# Designing a minibinder against TusA, swap by swap

The target is the sulfurtransferase TusA from Burkholderiales.

Target sequence: MSASDATGGAGELPAHQHEVDATGLNCPLPILRAKKALAQMGSGDVLRVLTTDPNAVRDFQAFSRQTGNALLAQQSDDGRTAHFLRRR

Starting binder sequence: DEDEDDDDDDDDELLDRIEKILRKLQKIWERIIARIIYKYRRSGGGSSDIEKLVERLQQRFSKFLFRILLKYLDEDDD

Every structure and binding outcome here is a computed prediction, and none has been measured.

## Trial 1: Ala34Asn, Leu65Asn, Asp78Gln

With Ala34Asn, Leu65Asn and Asp78Gln, the binder is predicted to bind worse. Neither version settles convincingly on TusA, so contacts can't explain the drop. Asparagine is a poor helix former, which may matter at position 34 in helix 1 and position 65 in helix 2. The starting design remains the template, the best design so far, on which new swaps are made.

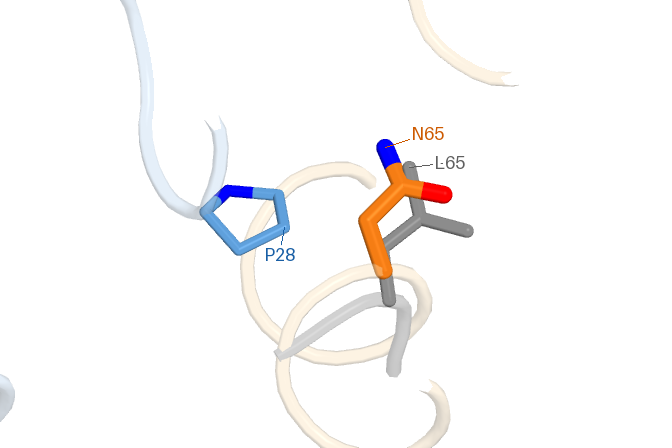
Binder swap Leu65Asn near target Pro28, with the old side chain gray, the new one orange and the target blue. Each close-up shows one of several predicted models, with close polar atoms joined by dashes; the text goes by what most predictions agree on, which may be fewer bonds.

## Trial 2: Leu22Phe, Asp74Gln

Leu22Phe and Asp74Gln together are predicted to stabilize the complex. The binder now takes a well-defined position. Its Phe22, in helix 1, lies against target Pro28, Leu29 and Leu32, a nonpolar patch that suits an aromatic ring. In helix 2, Gln74 hydrogen-bonds to target Gln66, including its backbone. Either swap could be responsible, and both enter the template.

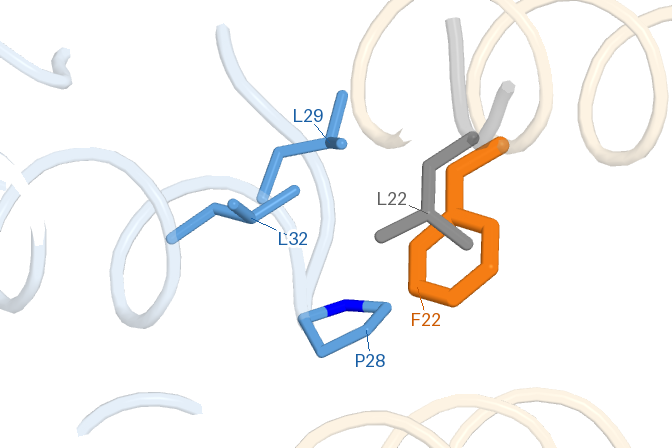
Leu22Phe with target Pro28, Leu29 and Leu32.

## Trial 3: Glu19Gln, Asp76Glu

The pair Glu19Gln and Asp76Glu is predicted to destabilize the complex. In the template, binder Glu19 forms a salt bridge with target Arg33, while Asp76 only grazes target Lys35. Glutamine keeps glutamate's shape without its charge, so the lost bridge is the likelier cause. The variant can't be placed reliably on the target, and neither swap is kept.

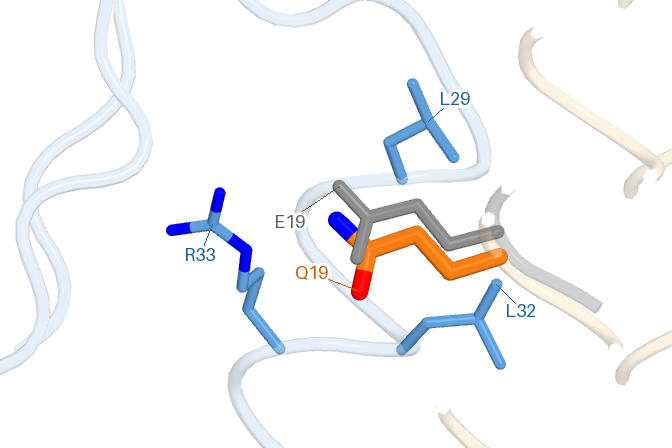
Glu19Gln with target Leu29, Leu32 and Arg33.

## Trial 4: Leu15Asn, Leu70Tyr, Asp78Phe

A variant carrying Leu15Asn, Leu70Tyr and Asp78Phe is predicted to bind worse and is dropped. Binder Leu15 rests against target Lys35 and Lys36. Lysine's long carbon stem offers nonpolar surface, which a short, polar asparagine probably covers poorly. Binder Leu70 meets target Gln66, where tyrosine may fit less well, and the terminal Asp78 has no lasting contact to lose.

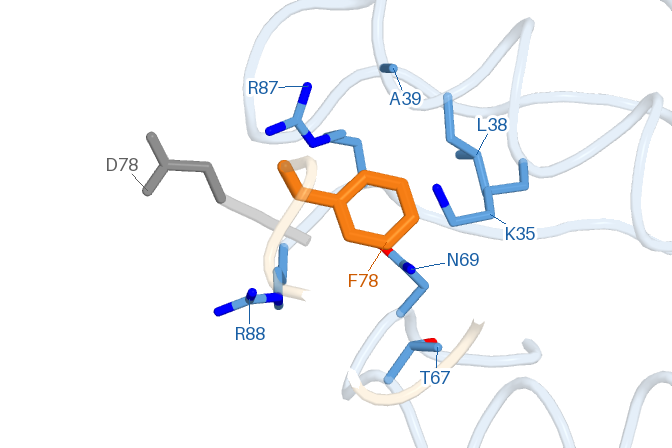
Asp78Phe with nearby target residues, including Lys35, Leu38, Arg87 and Arg88.

## Trial 5: Asp12Glu, Phe22Met, Phe66Asp

Combining Asp12Glu, Phe22Met and Phe66Asp is predicted to destabilize the complex severely, so the template stands. Binder Phe66 sits among target Pro28, Ile31, Asp59 and Ala62. Aspartate there removes a large nonpolar surface and puts a negative charge near target Asp59, making it the leading suspect. Losing the Phe22 ring, or disturbing the hydrogen bond from binder Asp12 to target Gln40, could add to the damage.

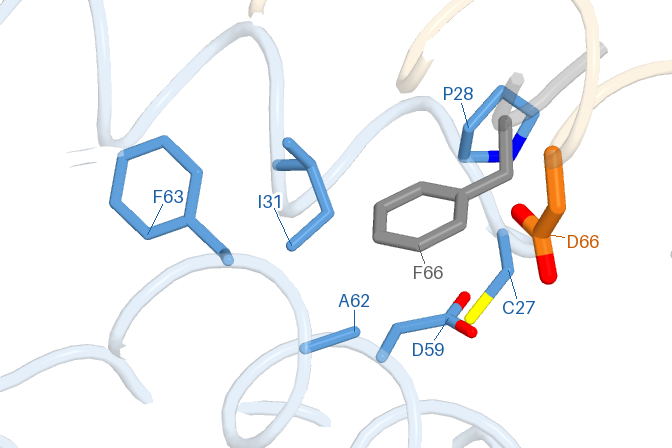
Phe66Asp with target Pro28, Ile31, Asp59 and Ala62.

## Trial 6: Asp12Trp, Glu30Ser

After Asp12Trp and Glu30Ser, the design is predicted to bind about as well as the template. Binder Trp12 gives up the hydrogen bond to target Gln40 but leans on that residue and Lys36, perhaps an even trade. Ser30 loses only a glancing touch with target Asn26. Both positions appear to have some tolerance, but neither swap is carried forward.

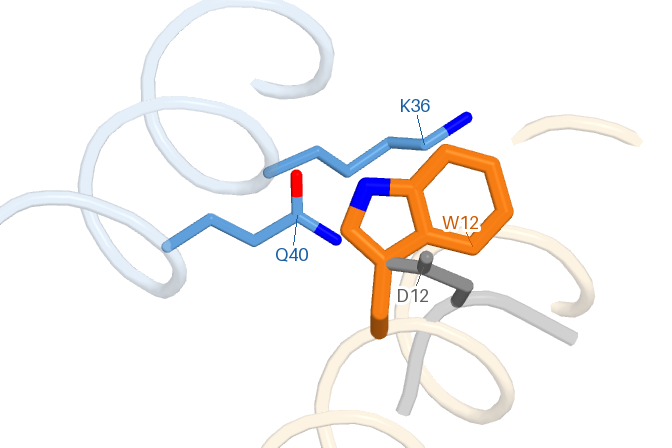
Asp12Trp with target Lys36 and Gln40.

## Trial 7: Ile18Trp, Arg23Gly, Leu69Tyr

With Ile18Trp, Arg23Gly and Leu69Tyr, the binder is predicted to bind far worse, and the swaps are discarded. Binder Ile18 touches target Leu32, and Leu69 nestles against target Pro28, Ile31 and Leu32. Large rings may overcrowd this patch. Gly23 removes a positive charge close to target Arg33, but it also removes the side chain that meets target Leu29 and may loosen helix 1.

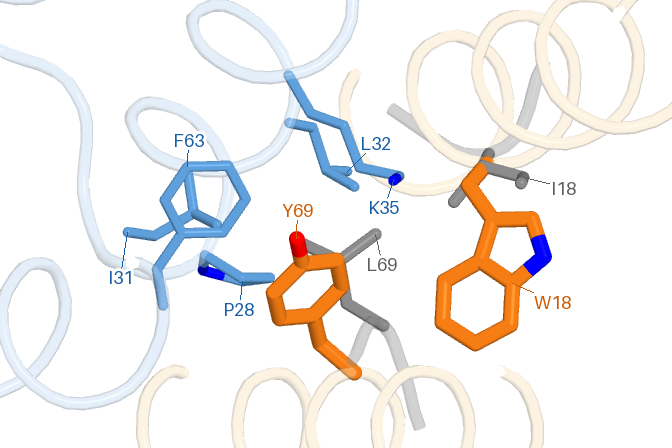
Leu69Tyr and Ile18Trp with target Pro28, Ile31, Leu32, Lys35 and Phe63.

## Trial 8: Leu70His, Leu73Arg

Leu70His plus Leu73Arg is predicted to destabilize the complex greatly. Along helix 2, Leu70 contacts target Gln66, and Leu73 lies against target Lys35 and Phe63. Both replacements are more polar, and arginine brings a positive charge toward the target's lysine. This face of the helix probably needs to stay nonpolar, and the template keeps both leucines.

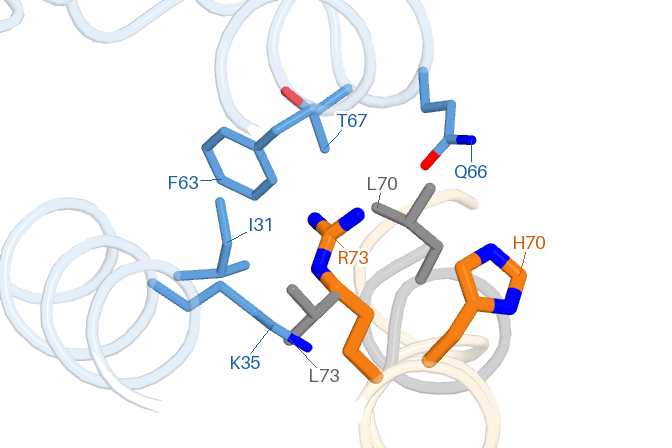
Leu73Arg and Leu70His with target Ile31, Lys35, Phe63 and Gln66.

## Trial 9: Glu30Gln, Leu65Asn

The variant with Glu30Gln and Leu65Asn is predicted to bind far worse and is set aside. Binder Glu30 hardly reaches target Asn26, and serine was tolerated there in trial 6. That points toward Leu65, which covers part of target Pro28. Asparagine would plausibly weaken both this nonpolar contact and the helix, though the swap isn't tested alone.

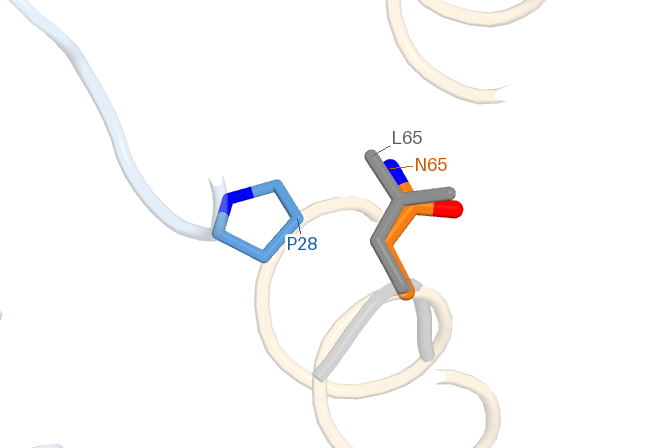
Leu65Asn beside target Pro28.

## Trial 10: Leu69Phe, Leu73Gln

Together, Leu69Phe and Leu73Gln are predicted to destabilize the complex, leaving the template unchanged. Binder Phe69 is still hydrophobic, but its rigid ring may not fit where leucine meets target Pro28, Ile31 and Leu32. Gln73 offers a polar amide where leucine covered target Phe63 and Lys35. Shape, polarity or both could be at fault.

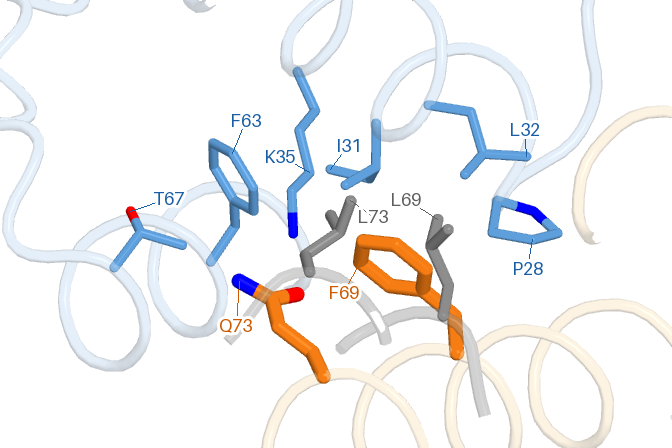
Leu69Phe and Leu73Gln with target Pro28, Ile31, Leu32, Lys35 and Phe63.

## Trial 11: Leu15Lys, Asp78Trp

Given Leu15Lys and Asp78Trp, the design is predicted to bind worse, so neither stays. Binder position 15 faces target Lys35 and Lys36, where another lysine would likely be repelled. Asp78 has no stable partner on the target, so the contacts say little about the tryptophan.

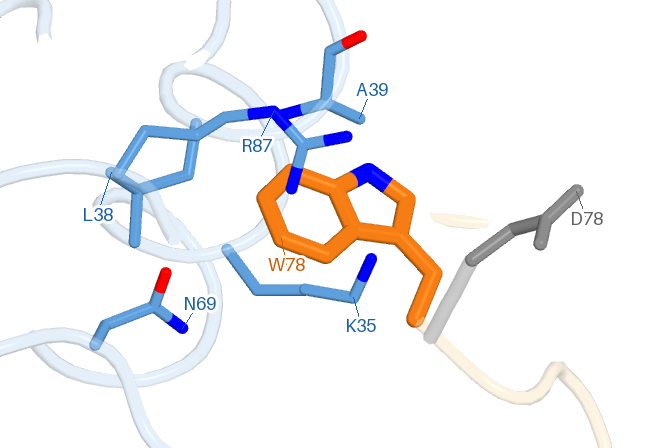
Asp78Trp, with the variant overlaid on the template's pose, near target Lys35, Leu38, Ala39 and Arg87.

## Trial 12: Leu15Arg, Gln26Glu

Leu15Arg and Gln26Glu are predicted to destabilize the complex sharply and are not retained. Arginine again aims a positive charge at target Lys35 and Lys36. Binder Gln26 hydrogen-bonds to the backbone of target Asn26 and Cys27 and touches Leu29. Charged glutamate can't donate hydrogen bonds as glutamine can, and it may be costly to bury against that loop.

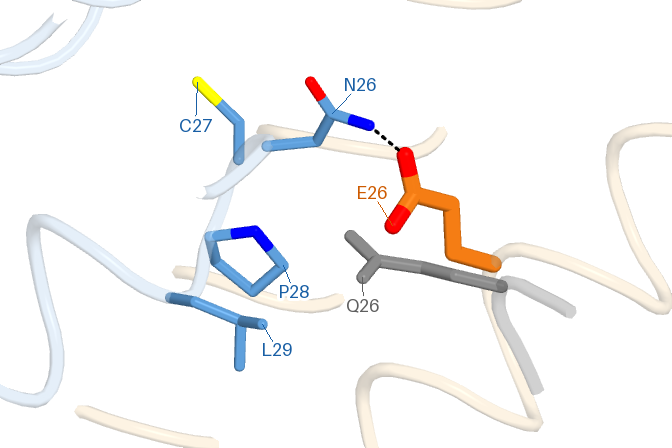
Binder Gln26Glu with target Asn26, Cys27, Pro28 and Leu29.

## Trial 13: Asp16Thr, Glu19Ala, Glu30Phe

A binder with Asp16Thr, Glu19Ala and Glu30Phe is predicted to bind far worse, and the template holds. Binder Asp16 forms a salt bridge with target Lys36, as Glu19 does with target Arg33, and neither replacement can do so. Alongside trial 3, this suggests that helix 1 benefits from acids facing the target's basic residues. The role of Phe30, at the interface's edge, is unclear.

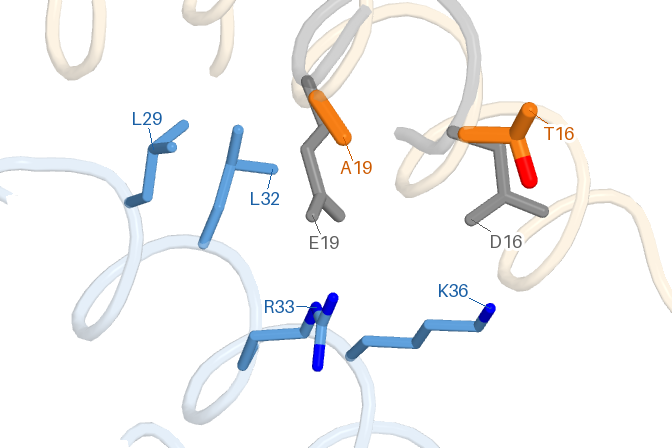
Glu19Ala and Asp16Thr, with the variant overlaid on the template's pose, near target Leu29, Leu32, Arg33 and Lys36.

## Trial 14: Ser62Tyr, Phe66Tyr

Introducing Ser62Tyr and Phe66Tyr is predicted to destabilize the complex, so both are dropped. Binder Ser62 just brushes target Cys27 and Pro28, and there may be no room for a ring. Tyr66 adds a hydroxyl among target Pro28, Ile31, Asp59 and Ala62, where it could crowd the site or be buried without a good partner.

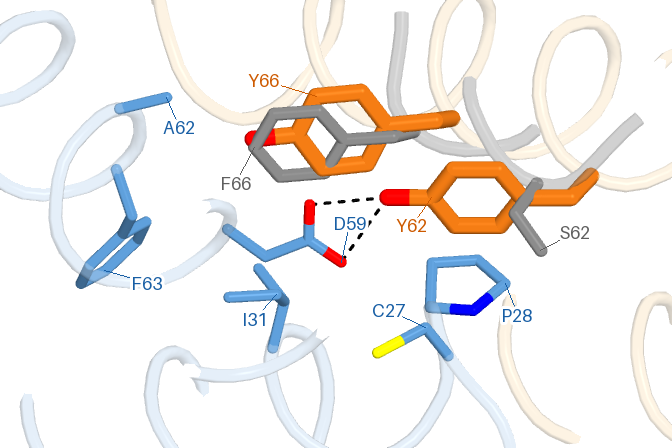
Phe66Tyr and Ser62Tyr with target Cys27, Pro28, Ile31, Asp59 and Ala62.

## Trial 15: Gln26Trp, Asp76Ile

With Gln26Trp and Asp76Ile, the design is predicted to bind better and becomes the template. Binder Trp26 lies against target Asn26 and keeps a hydrogen bond to the Cys27 backbone. Ile76 makes no persistent contact, whereas aspartate skimmed target Lys35. The backbone of binder Leu70 also gains a hydrogen bond to target Gln66. The benefit may come from broader coverage of the target loop or a small shift in how the binder sits.

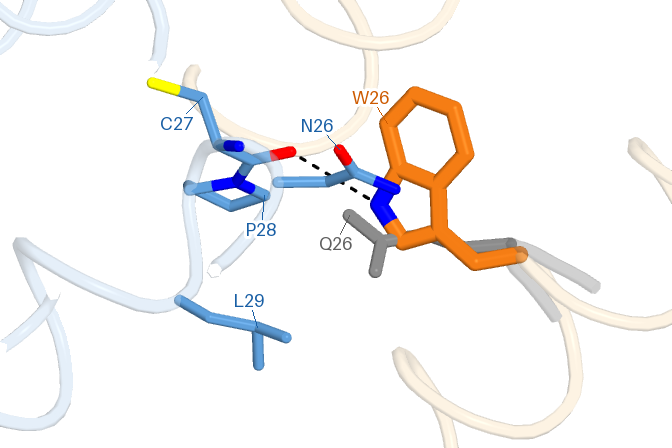
Binder Gln26Trp with target Asn26, Cys27, Pro28 and Leu29.

## Trial 16: Leu15Tyr, Phe66Leu

The combination of Leu15Tyr and Phe66Leu is predicted to stabilize the complex, and both join the template. Binder Tyr15 keeps contact with target Lys35 and Lys36, reaches Leu32 and hydrogen-bonds to Lys35. An uncharged ring with a polar tip can suit both the stem and the end of a lysine.

Binder Leu66 still meets target Pro28 and Asp59 but no longer Ile31 or Ala62. Elsewhere, binder Ser62 settles against target Cys27, trading a hydrogen bond to its backbone for one to target Asn55, and binder Leu70 loses its packing against target Gln66. Tyr15 looks the likelier source of the gain, but the swaps aren't separated.

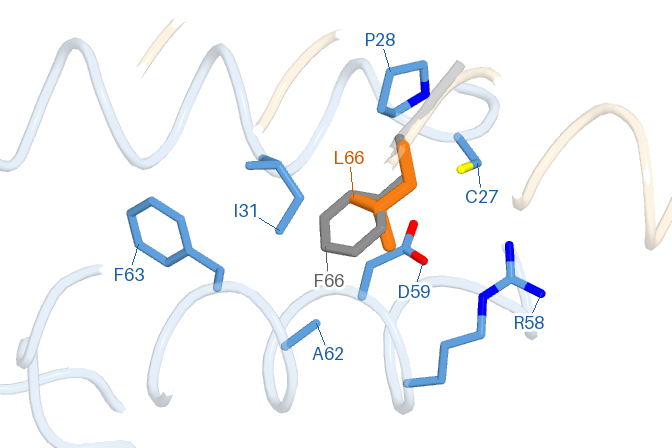
Phe66Leu with target Pro28, Ile31, Asp59 and Ala62.

## Trial 17: Gln59Tyr, Leu69Lys

Carrying Gln59Tyr and Leu69Lys, the binder is predicted to bind far worse, and neither swap survives. Lysine would bury a charge against target Pro28, Ile31 and Leu32, which is probably the larger problem. Replacing binder Gln59 also puts its hydrogen bond to target Asn55 at risk.

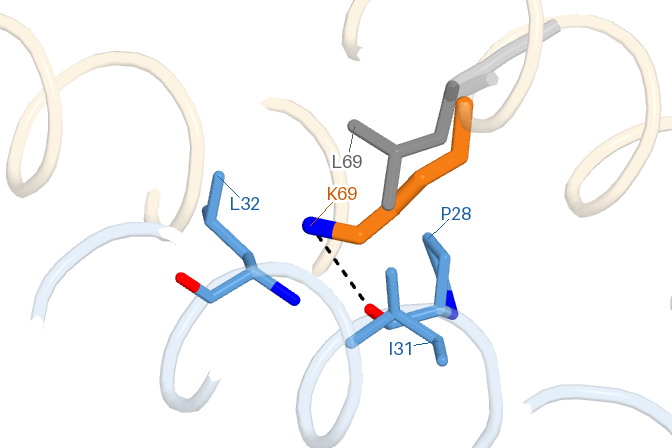
Leu69Lys with target Pro28, Ile31 and Leu32.

## Trial 18: Trp26Leu, Leu70Phe, Leu73Phe

Trp26Leu, Leu70Phe and Leu73Phe are predicted to stabilize the complex, and all are kept. Where the template's Leu73 touches only target Lys35, Phe73 also reaches Ile31, Leu32 and Phe63. Binder Phe70 retains target Ala62 and Phe63 and now rests against Gln66 in place of the backbone hydrogen bond. Binder Leu26 gives up the bond to target Cys27 but contacts target Asn26 and Leu29.

Binder Leu66 also picks up target Ile31, while Glu19 loses target Leu29, and Ser62 loses target Cys27 and Asn55. Fuller nonpolar packing along helix 2 plausibly outweighs these losses.

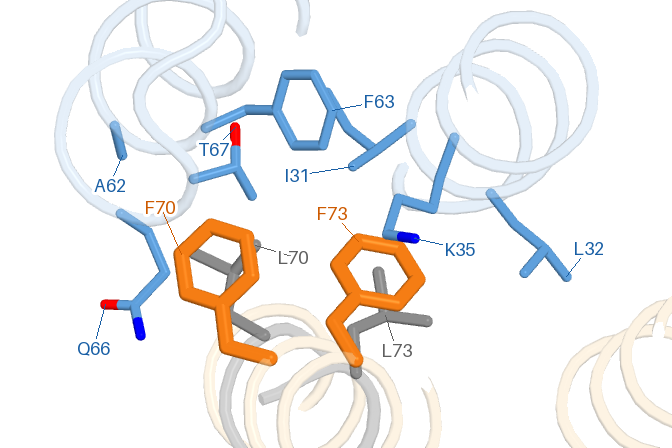
Leu70Phe and Leu73Phe with target Ile31, Leu32, Lys35, Ala62, Phe63 and Gln66.

## What TusA wants from a binder

The design from trial 18 is the overall best and is predicted to bind far better than the start, with a confidently modelled interface. Its net swaps are Leu15Tyr, Leu22Phe, Gln26Leu, Phe66Leu, Leu70Phe, Leu73Phe, Asp74Gln and Asp76Ile.

Final binder sequence: DEDEDDDDDDDDELYDRIEKIFRKLLKIWERIIARIIYKYRRSGGGSSDIEKLVERLQQRFSKFLLRILFKYFQEIDD

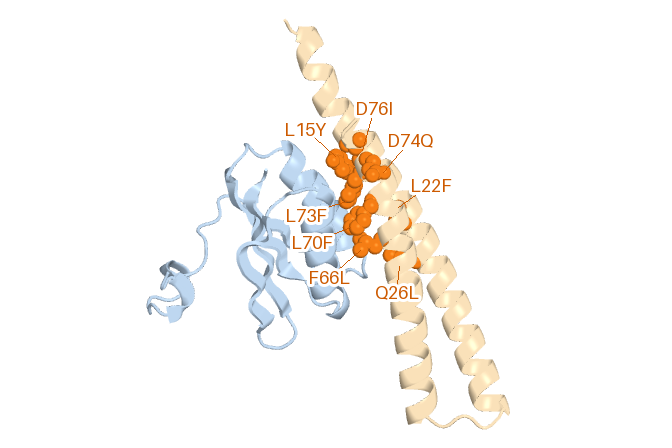
The whole final complex, with the target pale blue, the binder pale orange and side chains that differ from the start as orange spheres.

The predictions favor two helices that together cover target Pro28, Leu29, Ile31, Leu32 and Phe63 with nonpolar side chains. Binder Ile18, Phe22 and Leu26 serve in helix 1, and Leu65, Leu66, Leu69, Phe70 and Phe73 in helix 2. Shape seems to matter too: phenylalanine suits positions 70 and 73, while every variant that replaces Leu69 is predicted to bind worse.

Around that core, they favor acids opposite the target's basic residues, pairing binder Asp16 with target Lys36, Glu19 with target Arg33, and Asp77 with target Lys35. Binder position 15 does best with tyrosine lying along the target's lysines, while positions 12 and 30 look more forgiving.

The predictions disfavor asparagine or positive charge at binder position 15, glutamate at 26, loss of the acids at 16 and 19, and polar or charged groups in the helix 2 core, including tyrosine at 66, 69 or 70. Because every trial combines swaps, each of these preferences is an inference from the overall pattern.